Reshaping a nanobody against an archaeal MJ1316 domain

An arginine on one of the target's strands marks this site, hydrogen-bonding along the backbone of the nanobody's CDR3 loop. The target is the MJ1316 RNA cyclic group end recognition domain-containing protein from an unclassified Candidatus Bathyarchaeota. All structures and binding effects here are computed, not measured.

Target sequence: MQTIDEYFKKIQEIIANSRIVASTKIEYTKVLEHEGYMQGTLTLIDGSELRILEYTSISRGKPTVLRYRFQWQTAEELIARWNNAPHHPEVESFPHHKHVKGEDKPKPSRVTSLISVLKEIEAEILSKG

Starting nanobody: QVQLVESGGGLVQAGGSLRLSCTASGYTSSFVRMAWYRQAPGKERELVAAILGDGPIYYADSVKGRFTISRDNTKNTVSLQMDSLKPEDTAVYYCNAIDLGDNSFDAENFWGQGTQVTVSS

Predicted starting complex, target first:
Amino acid sequence: MQTIDEYFKKIQEIIANSRIVASTKIEYTKVLEHEGYMQGTLTLIDGSELRILEYTSISRGKPTVLRYRFQWQTAEELIARWNNAPHHPEVESFPHHKHVKGEDKPKPSRVTSLISVLKEIEAEILSKG
Amino acid sequence: QVQLVESGGGLVQAGGSLRLSCTASGYTSSFVRMAWYRQAPGKERELVAAILGDGPIYYADSVKGRFTISRDNTKNTVSLQMDSLKPEDTAVYYCNAIDLGDNSFDAENFWGQGTQVTVSS
Repeated sequence: MQTIDEYFKKIQEIIANSRIVASTKIEYTKVLEHEGYMQGTLTLIDGSELRILEYTSISRGKPTVLRYRFQWQTAEELIARWNNAPHHPEVESFPHHKHVKGEDKPKPSRVTSLISVLKEIEAEILSKG
Repeated sequence: QVQLVESGGGLVQAGGSLRLSCTASGYTSSFVRMAWYRQAPGKERELVAAILGDGPIYYADSVKGRFTISRDNTKNTVSLQMDSLKPEDTAVYYCNAIDLGDNSFDAENFWGQGTQVTVSS
């Protein structure tokens, strides 16, 4: 993988093959051949939404997600938010952390990208159904 | 409200040096990217150097070994040390920063007004 356009194409394929994404409104922005960001919203099959922002750089053929924010919600309430802004050094996965509705403190998170957050949400949605 | 202010441009003889500085005002946070671009008369704006976060540094091939970018995160300042200047380095140099904010899902891309660098032969 050499370019940010190749990365964005991979993301689009993953979304198209996802069992939980019903529709998308995503803007992809190339900053350089090897870096860019995407922002927008995915509507999920259970009627919930995932709002996304991800800034990614390609180095030595590998994508590195430098900054992200993912927010999963219904029309009425937040379910969870994932972020890597360095505000919570107390969390073991620092800077990666998760905020869950009804809980005041951030939690550890293994989410590092849109790819990984979609896997986590898919597991949650499909376990209910 | 973020403003980028460049300084340090001017006239210098070929082989000389200049140091450009760019300070962000009105906000103190975590630009994901700070960079220098330049635009010579009749040409498109081109990337000169960039720093992503606290990590990778990029240089255009035309400036490698001659220019050095550095960042002071405590002051939201990015600098460009330009050594061994050539007449083809003559351009307006622009500071650029990208901020993702803490609570926004919209990336913001900021540009300075530019500072003229003129290298005489």

Numbering is sequential along each chain, not by an antibody scheme, which makes that arginine Arg69. Swaps are always in the nanobody, and each variant is built on and compared with the baseline, the best design so far.

1. p.Leu100Ile alters a CDR3 leucine that rests against target Leu53, Tyr55 and Arg67, with a backbone hydrogen bond to Arg69. The swap is predicted to be neutral, and the baseline stays. Isoleucine loses that bond but meets the other partners, so either aliphatic shape seems to fit.

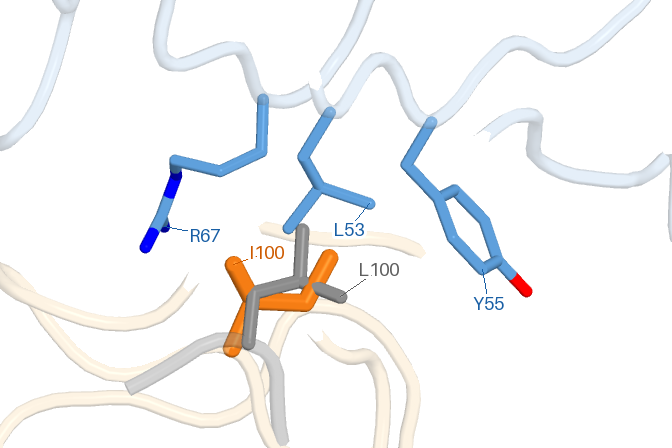
p.Leu100Ile, with the old side chain gray, the new one orange, and target Leu53, Tyr55 and Arg67 blue. These views use one predicted model apiece and draw its polar contacts as dashes; the text counts only contacts that most of the models share.

2. p.Ser104Ile replaces a CDR3 serine that has a backbone hydrogen bond to target Arg69. The variant comes out far behind in the prediction and is dropped. No reliable binding geometry emerges; a bulky, β-branched residue may distort the loop around the arginine.

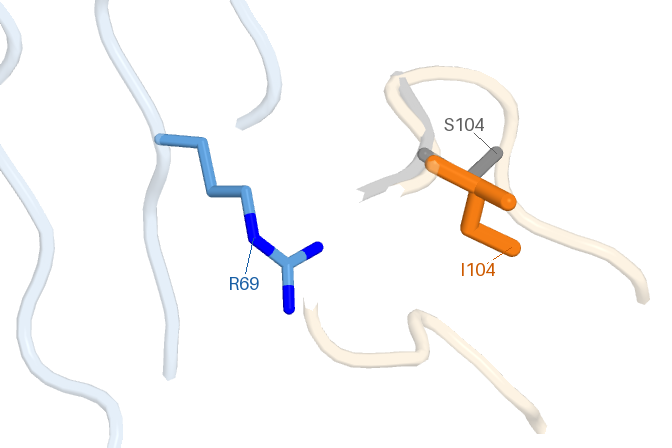
p.Ser104Ile beside target Arg69.

3. p.Phe105Leu removes a CDR3 ring lying across target Arg51, Ile52, Arg69, Phe70 and Gln71. This is predicted to destabilize the complex, so phenylalanine stays. Leucine reaches only Arg51, Arg69 and Gln71, probably covering these strands less well than a broad, flat ring.

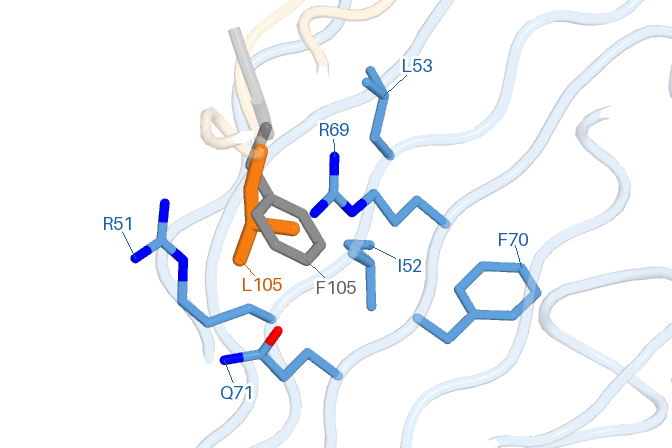
p.Phe105Leu among target Arg51, Ile52, Arg69, Phe70 and Gln71.

4. p.Ser30Gly + p.Leu52Gln + p.Tyr58Asp + p.Phe105Leu spans all three CDRs. Ser30 and Tyr58 have no lasting partners, Leu52 touches target Glu35 and Leu66, and Phe105 covers the patch around target Arg51. The combination is predicted to be strongly deleterious and is discarded. It finds no dependable placement. The leucine at 105 was unfavorable alone, but the further loss cannot be assigned to one swap.

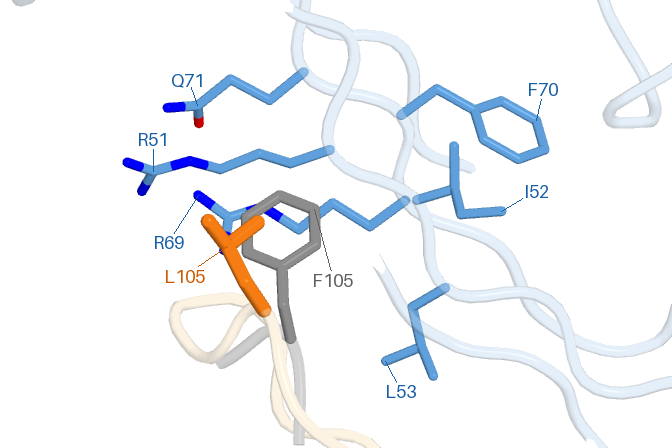
The p.Phe105Leu part of this variant, with target Arg51, Arg69 and Gln71.

5. p.Leu52Ile + p.Gly101Asn + p.Phe105Thr + p.Asp106Tyr revisits Leu52 and Phe105, and also changes Gly101, backbone-bonded to target Arg69, and Asp106, hydrogen-bonded to target Gln39. It underperforms in silico and is set aside. Ile52 keeps the leucine's partners, but Thr105 reaches only target Arg51, and Asn101 and Tyr106 merely graze the surface. These losses apparently outweigh gains elsewhere, including a salt bridge from Asp102 to target Arg67.

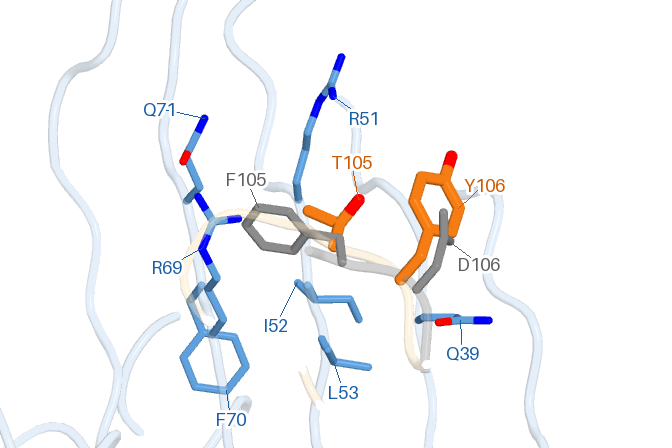
p.Phe105Thr + p.Asp106Tyr near target Gln39, Arg51, Leu53 and Arg69.

6. p.Gly101Trp changes only the glycine whose backbone engages target Arg69. It is predicted to destabilize the complex severely, and glycine stays. There is no trustworthy bound model to inspect, but the loop may need glycine's flexibility or lack room for an indole.

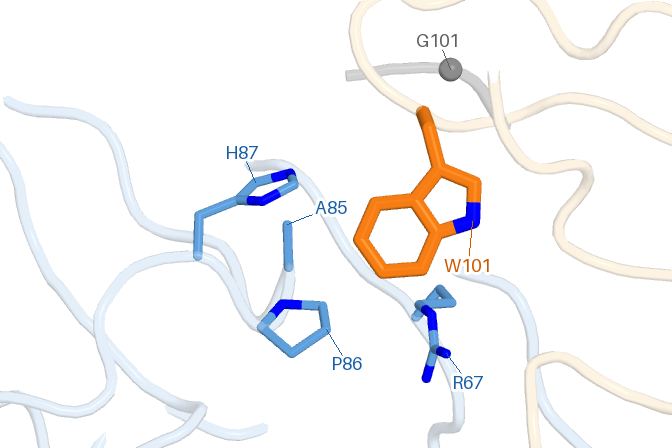
p.Gly101Trp with target Arg67, Ala85, Pro86 and His87.

7. p.Tyr58Ser trims a CDR2 tyrosine that has no persistent target contact. The predicted effect is neutral, leaving the baseline unchanged. Serine finds no partner either, suggesting that this position contributes little.

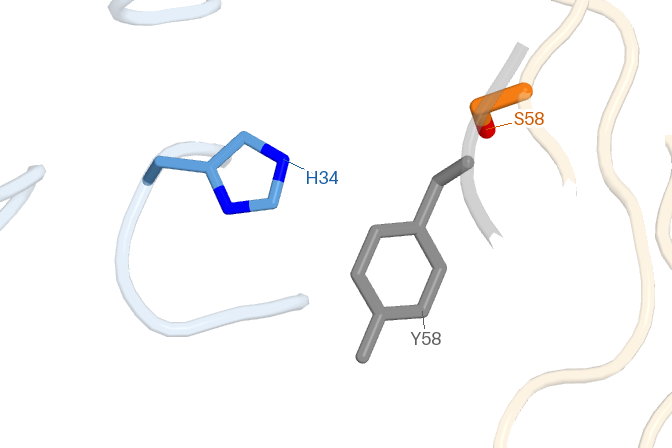
p.Tyr58Ser shown with target His34.

8. p.Leu52Lys + p.Ile98Tyr + p.Asn103Asp + p.Phe105Tyr again alters Leu52 and Phe105, along with Ile98, which leans on target Val31 and Tyr55, and Asn103, which brushes target Arg69. The variant underperforms badly in silico and is dropped. No convincing complex forms. Crowding by the tyrosines or a poorly accommodated charge could be responsible, but the swaps cannot be separated.

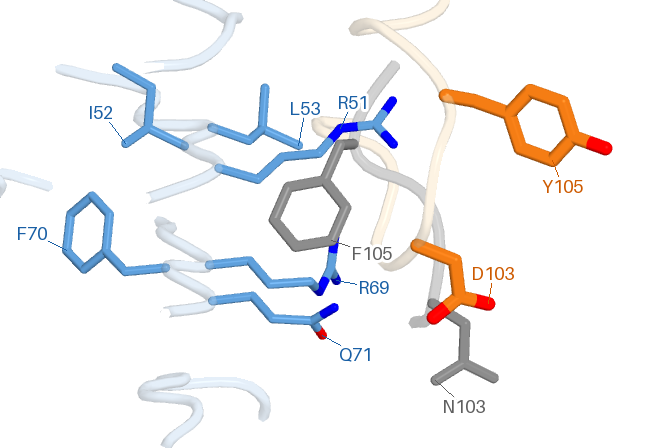
p.Phe105Tyr + p.Asn103Asp laid onto the earlier design's pose, with target Arg51, Arg69 and Gln71.

9. p.Asp106Glu lengthens the CDR3 acid that hydrogen-bonds to target Gln39. The swap is predicted to be beneficial and enters the baseline. Glutamate only skims target Gln39 and Leu53, so the contacts do not explain the gain.

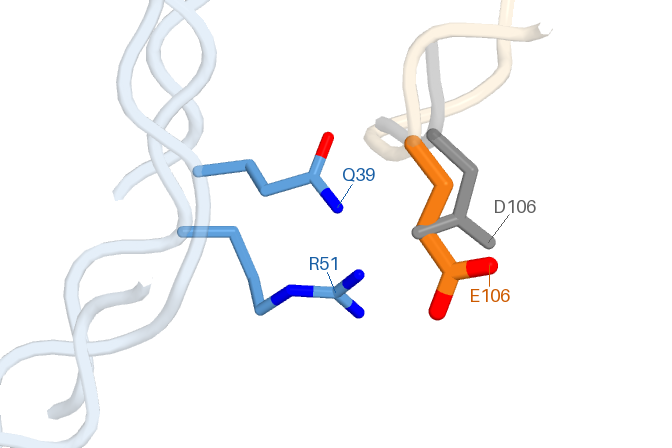
p.Asp106Glu beside target Gln39 and Arg51.

10. p.Leu100Ile returns on the Glu106 baseline, where leucine touches target Leu53 and Arg67 and has its backbone bond to Arg69. It comes out level in the prediction and is not kept. Isoleucine adds target Tyr55 and moves the backbone bond to Arg67, apparently an even trade.

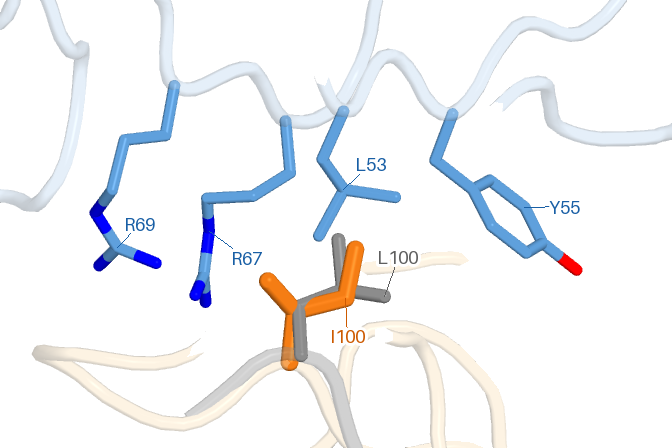
p.Leu100Ile with target Leu53, Tyr55, Arg67 and Arg69.

11. p.Pro56Val replaces a CDR2 proline with no regular partner on the target. This variant outperforms the baseline in silico and takes its place. Valine only brushes target Ser59, but nanobody Val32 and Asp54 now meet target Leu66, and Asp102 hydrogen-bonds to target His87. Removing proline's backbone constraint may let the loops settle better.

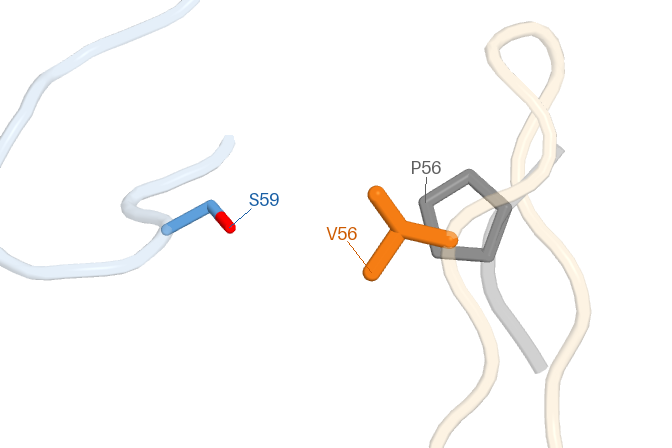
p.Pro56Val near target Ser59.

12. p.Val32Pro + p.Leu52Asn + p.Leu100Ile + p.Glu106Arg changes residues across the interface. Val32 touches target Tyr55 and Leu66, Leu52 shares Leu66, Leu100 occupies its usual patch, and Glu106 lies against target Gln39. The set is predicted to be neutral and is not adopted. Asn52 hydrogen-bonds to target Glu35 and Ser57, and Arg106 forms a salt bridge with target Glu27. Lost packing between Arg33 and target Glu35, and between Leu47 and target Leu32, may offset those gains.

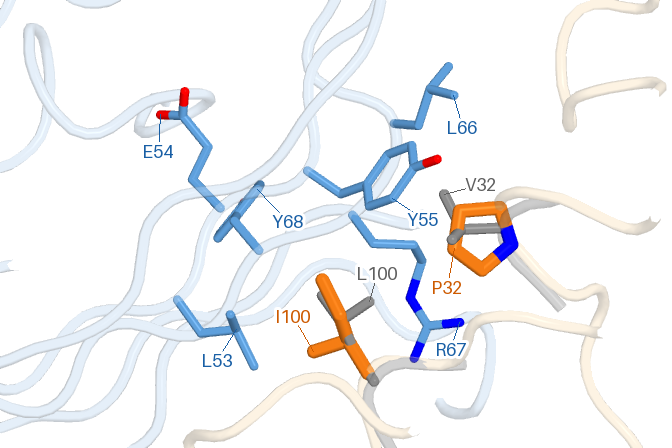
p.Leu100Ile + p.Val32Pro among target Leu53, Tyr55, Leu66 and Arg67.

13. p.Arg33His replaces a CDR1 arginine that lies along target Val31, Glu35 and Tyr55 and forms a salt bridge with Glu35. It is predicted to stabilize the complex and is carried forward. Histidine makes just a hydrogen bond to Glu35, so contacts alone do not account for this. Perhaps a shorter side chain costs less to immobilize and desolvate.

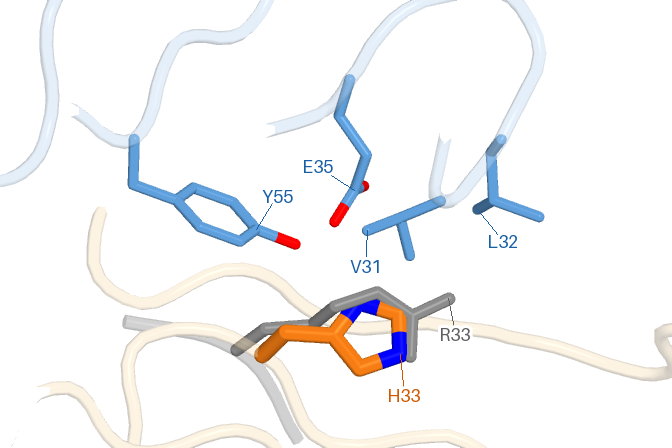
p.Arg33His with target Val31, Leu32, Glu35 and Tyr55.

14. p.Phe105Pro exchanges the ring still spanning target Arg51, Ile52, Arg69, Phe70 and Gln71. The variant comes out behind in the prediction, and the baseline holds. Proline makes only glancing contact with target Gln39, Leu53 and Arg69. A new salt bridge from Asp99 to target Arg67 seems insufficient to replace the aromatic surface.

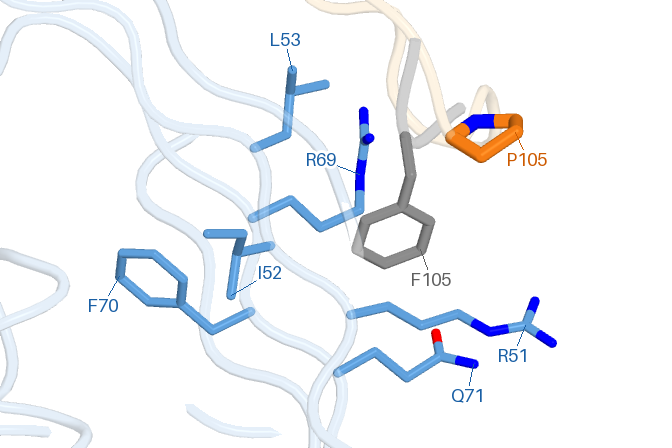
p.Phe105Pro among target Arg51, Leu53, Arg69 and Gln71.

15. p.Leu52Asn + p.Asp54Gly + p.Asn103Asp + p.Ala107Pro alters CDR2 and CDR3. Leu52 touches target Glu35 and Leu66, Asp54 shares Leu66, Asn103 grazes target Arg69, and Ala107 meets target Tyr37 with a backbone bond to Gln39. The set comes out ahead in the prediction and becomes the baseline. Asn52 keeps its neighbors while hydrogen-bonding to target Glu35 and Ser57, and Pro107 sits against target Tyr37 and Leu53. Gly54 and Asp103 make little contact. Elsewhere, His33 gains target Val31 and Leu32, while Ile98 and Phe105 lose some packing. Better polar pairing and a stiffer CDR3 are plausible reasons, though no swap is isolated.

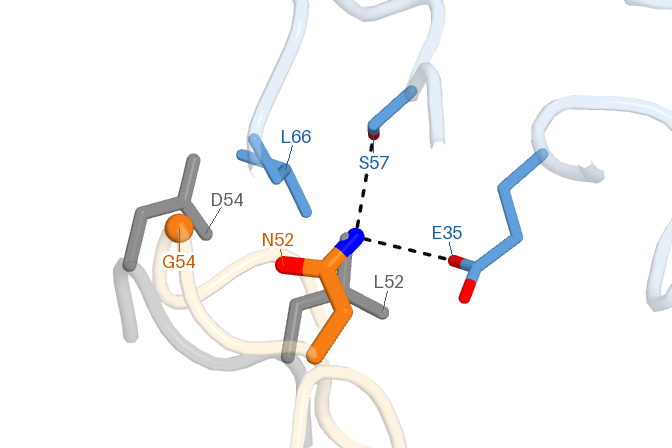
p.Leu52Asn + p.Asp54Gly with target Glu35, Ser57 and Leu66.

16. p.Leu100Ile is applied to this baseline, whose leucine contacts target Leu53, Tyr55 and Arg67 and is backbone-bonded to Arg69. The prediction is neutral, so leucine stays. Isoleucine keeps the packing and shifts its backbone bond to Arg67. Target Arg69 also loses its bonds to Gly101 and Ser104 but gains a salt bridge with Asp103, which may compensate.

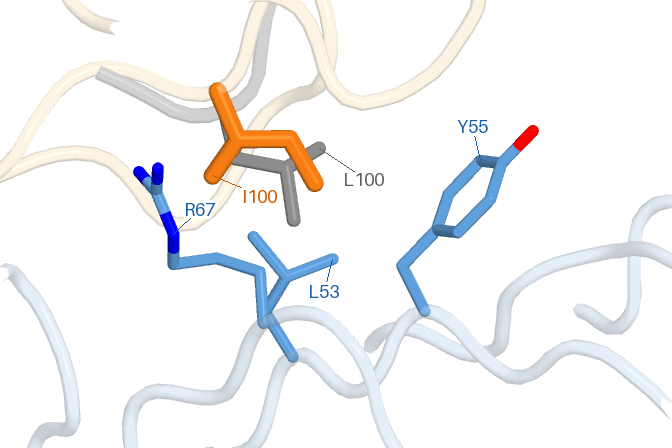
p.Leu100Ile against target Leu53, Tyr55 and Arg67.

The best design overall is variant 15, carrying p.Arg33His + p.Leu52Asn + p.Asp54Gly + p.Pro56Val + p.Asn103Asp + p.Asp106Glu + p.Ala107Pro. It far outperforms the starting nanobody in silico, and its interface is predicted with confidence.

Final nanobody: QVQLVESGGGLVQAGGSLRLSCTASGYTSSFVHMAWYRQAPGKERELVAAINGGGVIYYADSVKGRFTISRDNTKNTVSLQMDSLKPEDTAVYYCNAIDLGDDSFEPENFWGQGTQVTVSS

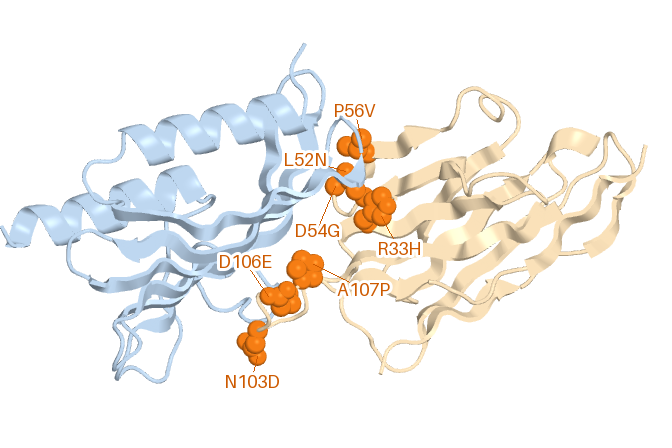
The final complex, with the target pale blue, the nanobody pale orange, and side chains that differ from the start as orange spheres.

For this target, the predictions favor a CDR3 whose backbone, at positions 100 to 102 and 104, hydrogen-bonds to target Arg69. They favor glycine at 101, serine at 104, leucine or isoleucine at 100, and phenylalanine at 105 to cover the strands around target Arg51 and Gln71. Glutamate is preferred to aspartate at 106, beside target Gln39, and proline at 107 fits against target Tyr37 and Leu53, though it was tested only in combination.

Around target Glu35, the favored design uses compact hydrogen-bonding side chains: His33 and, with less direct support, Asn52. Nanobody Val32 and Ile98 add nonpolar contact nearby, and valine is preferred to proline at 56. The predictions argue against bulky residues at 101 or 104 and against giving up the phenyl ring at 105.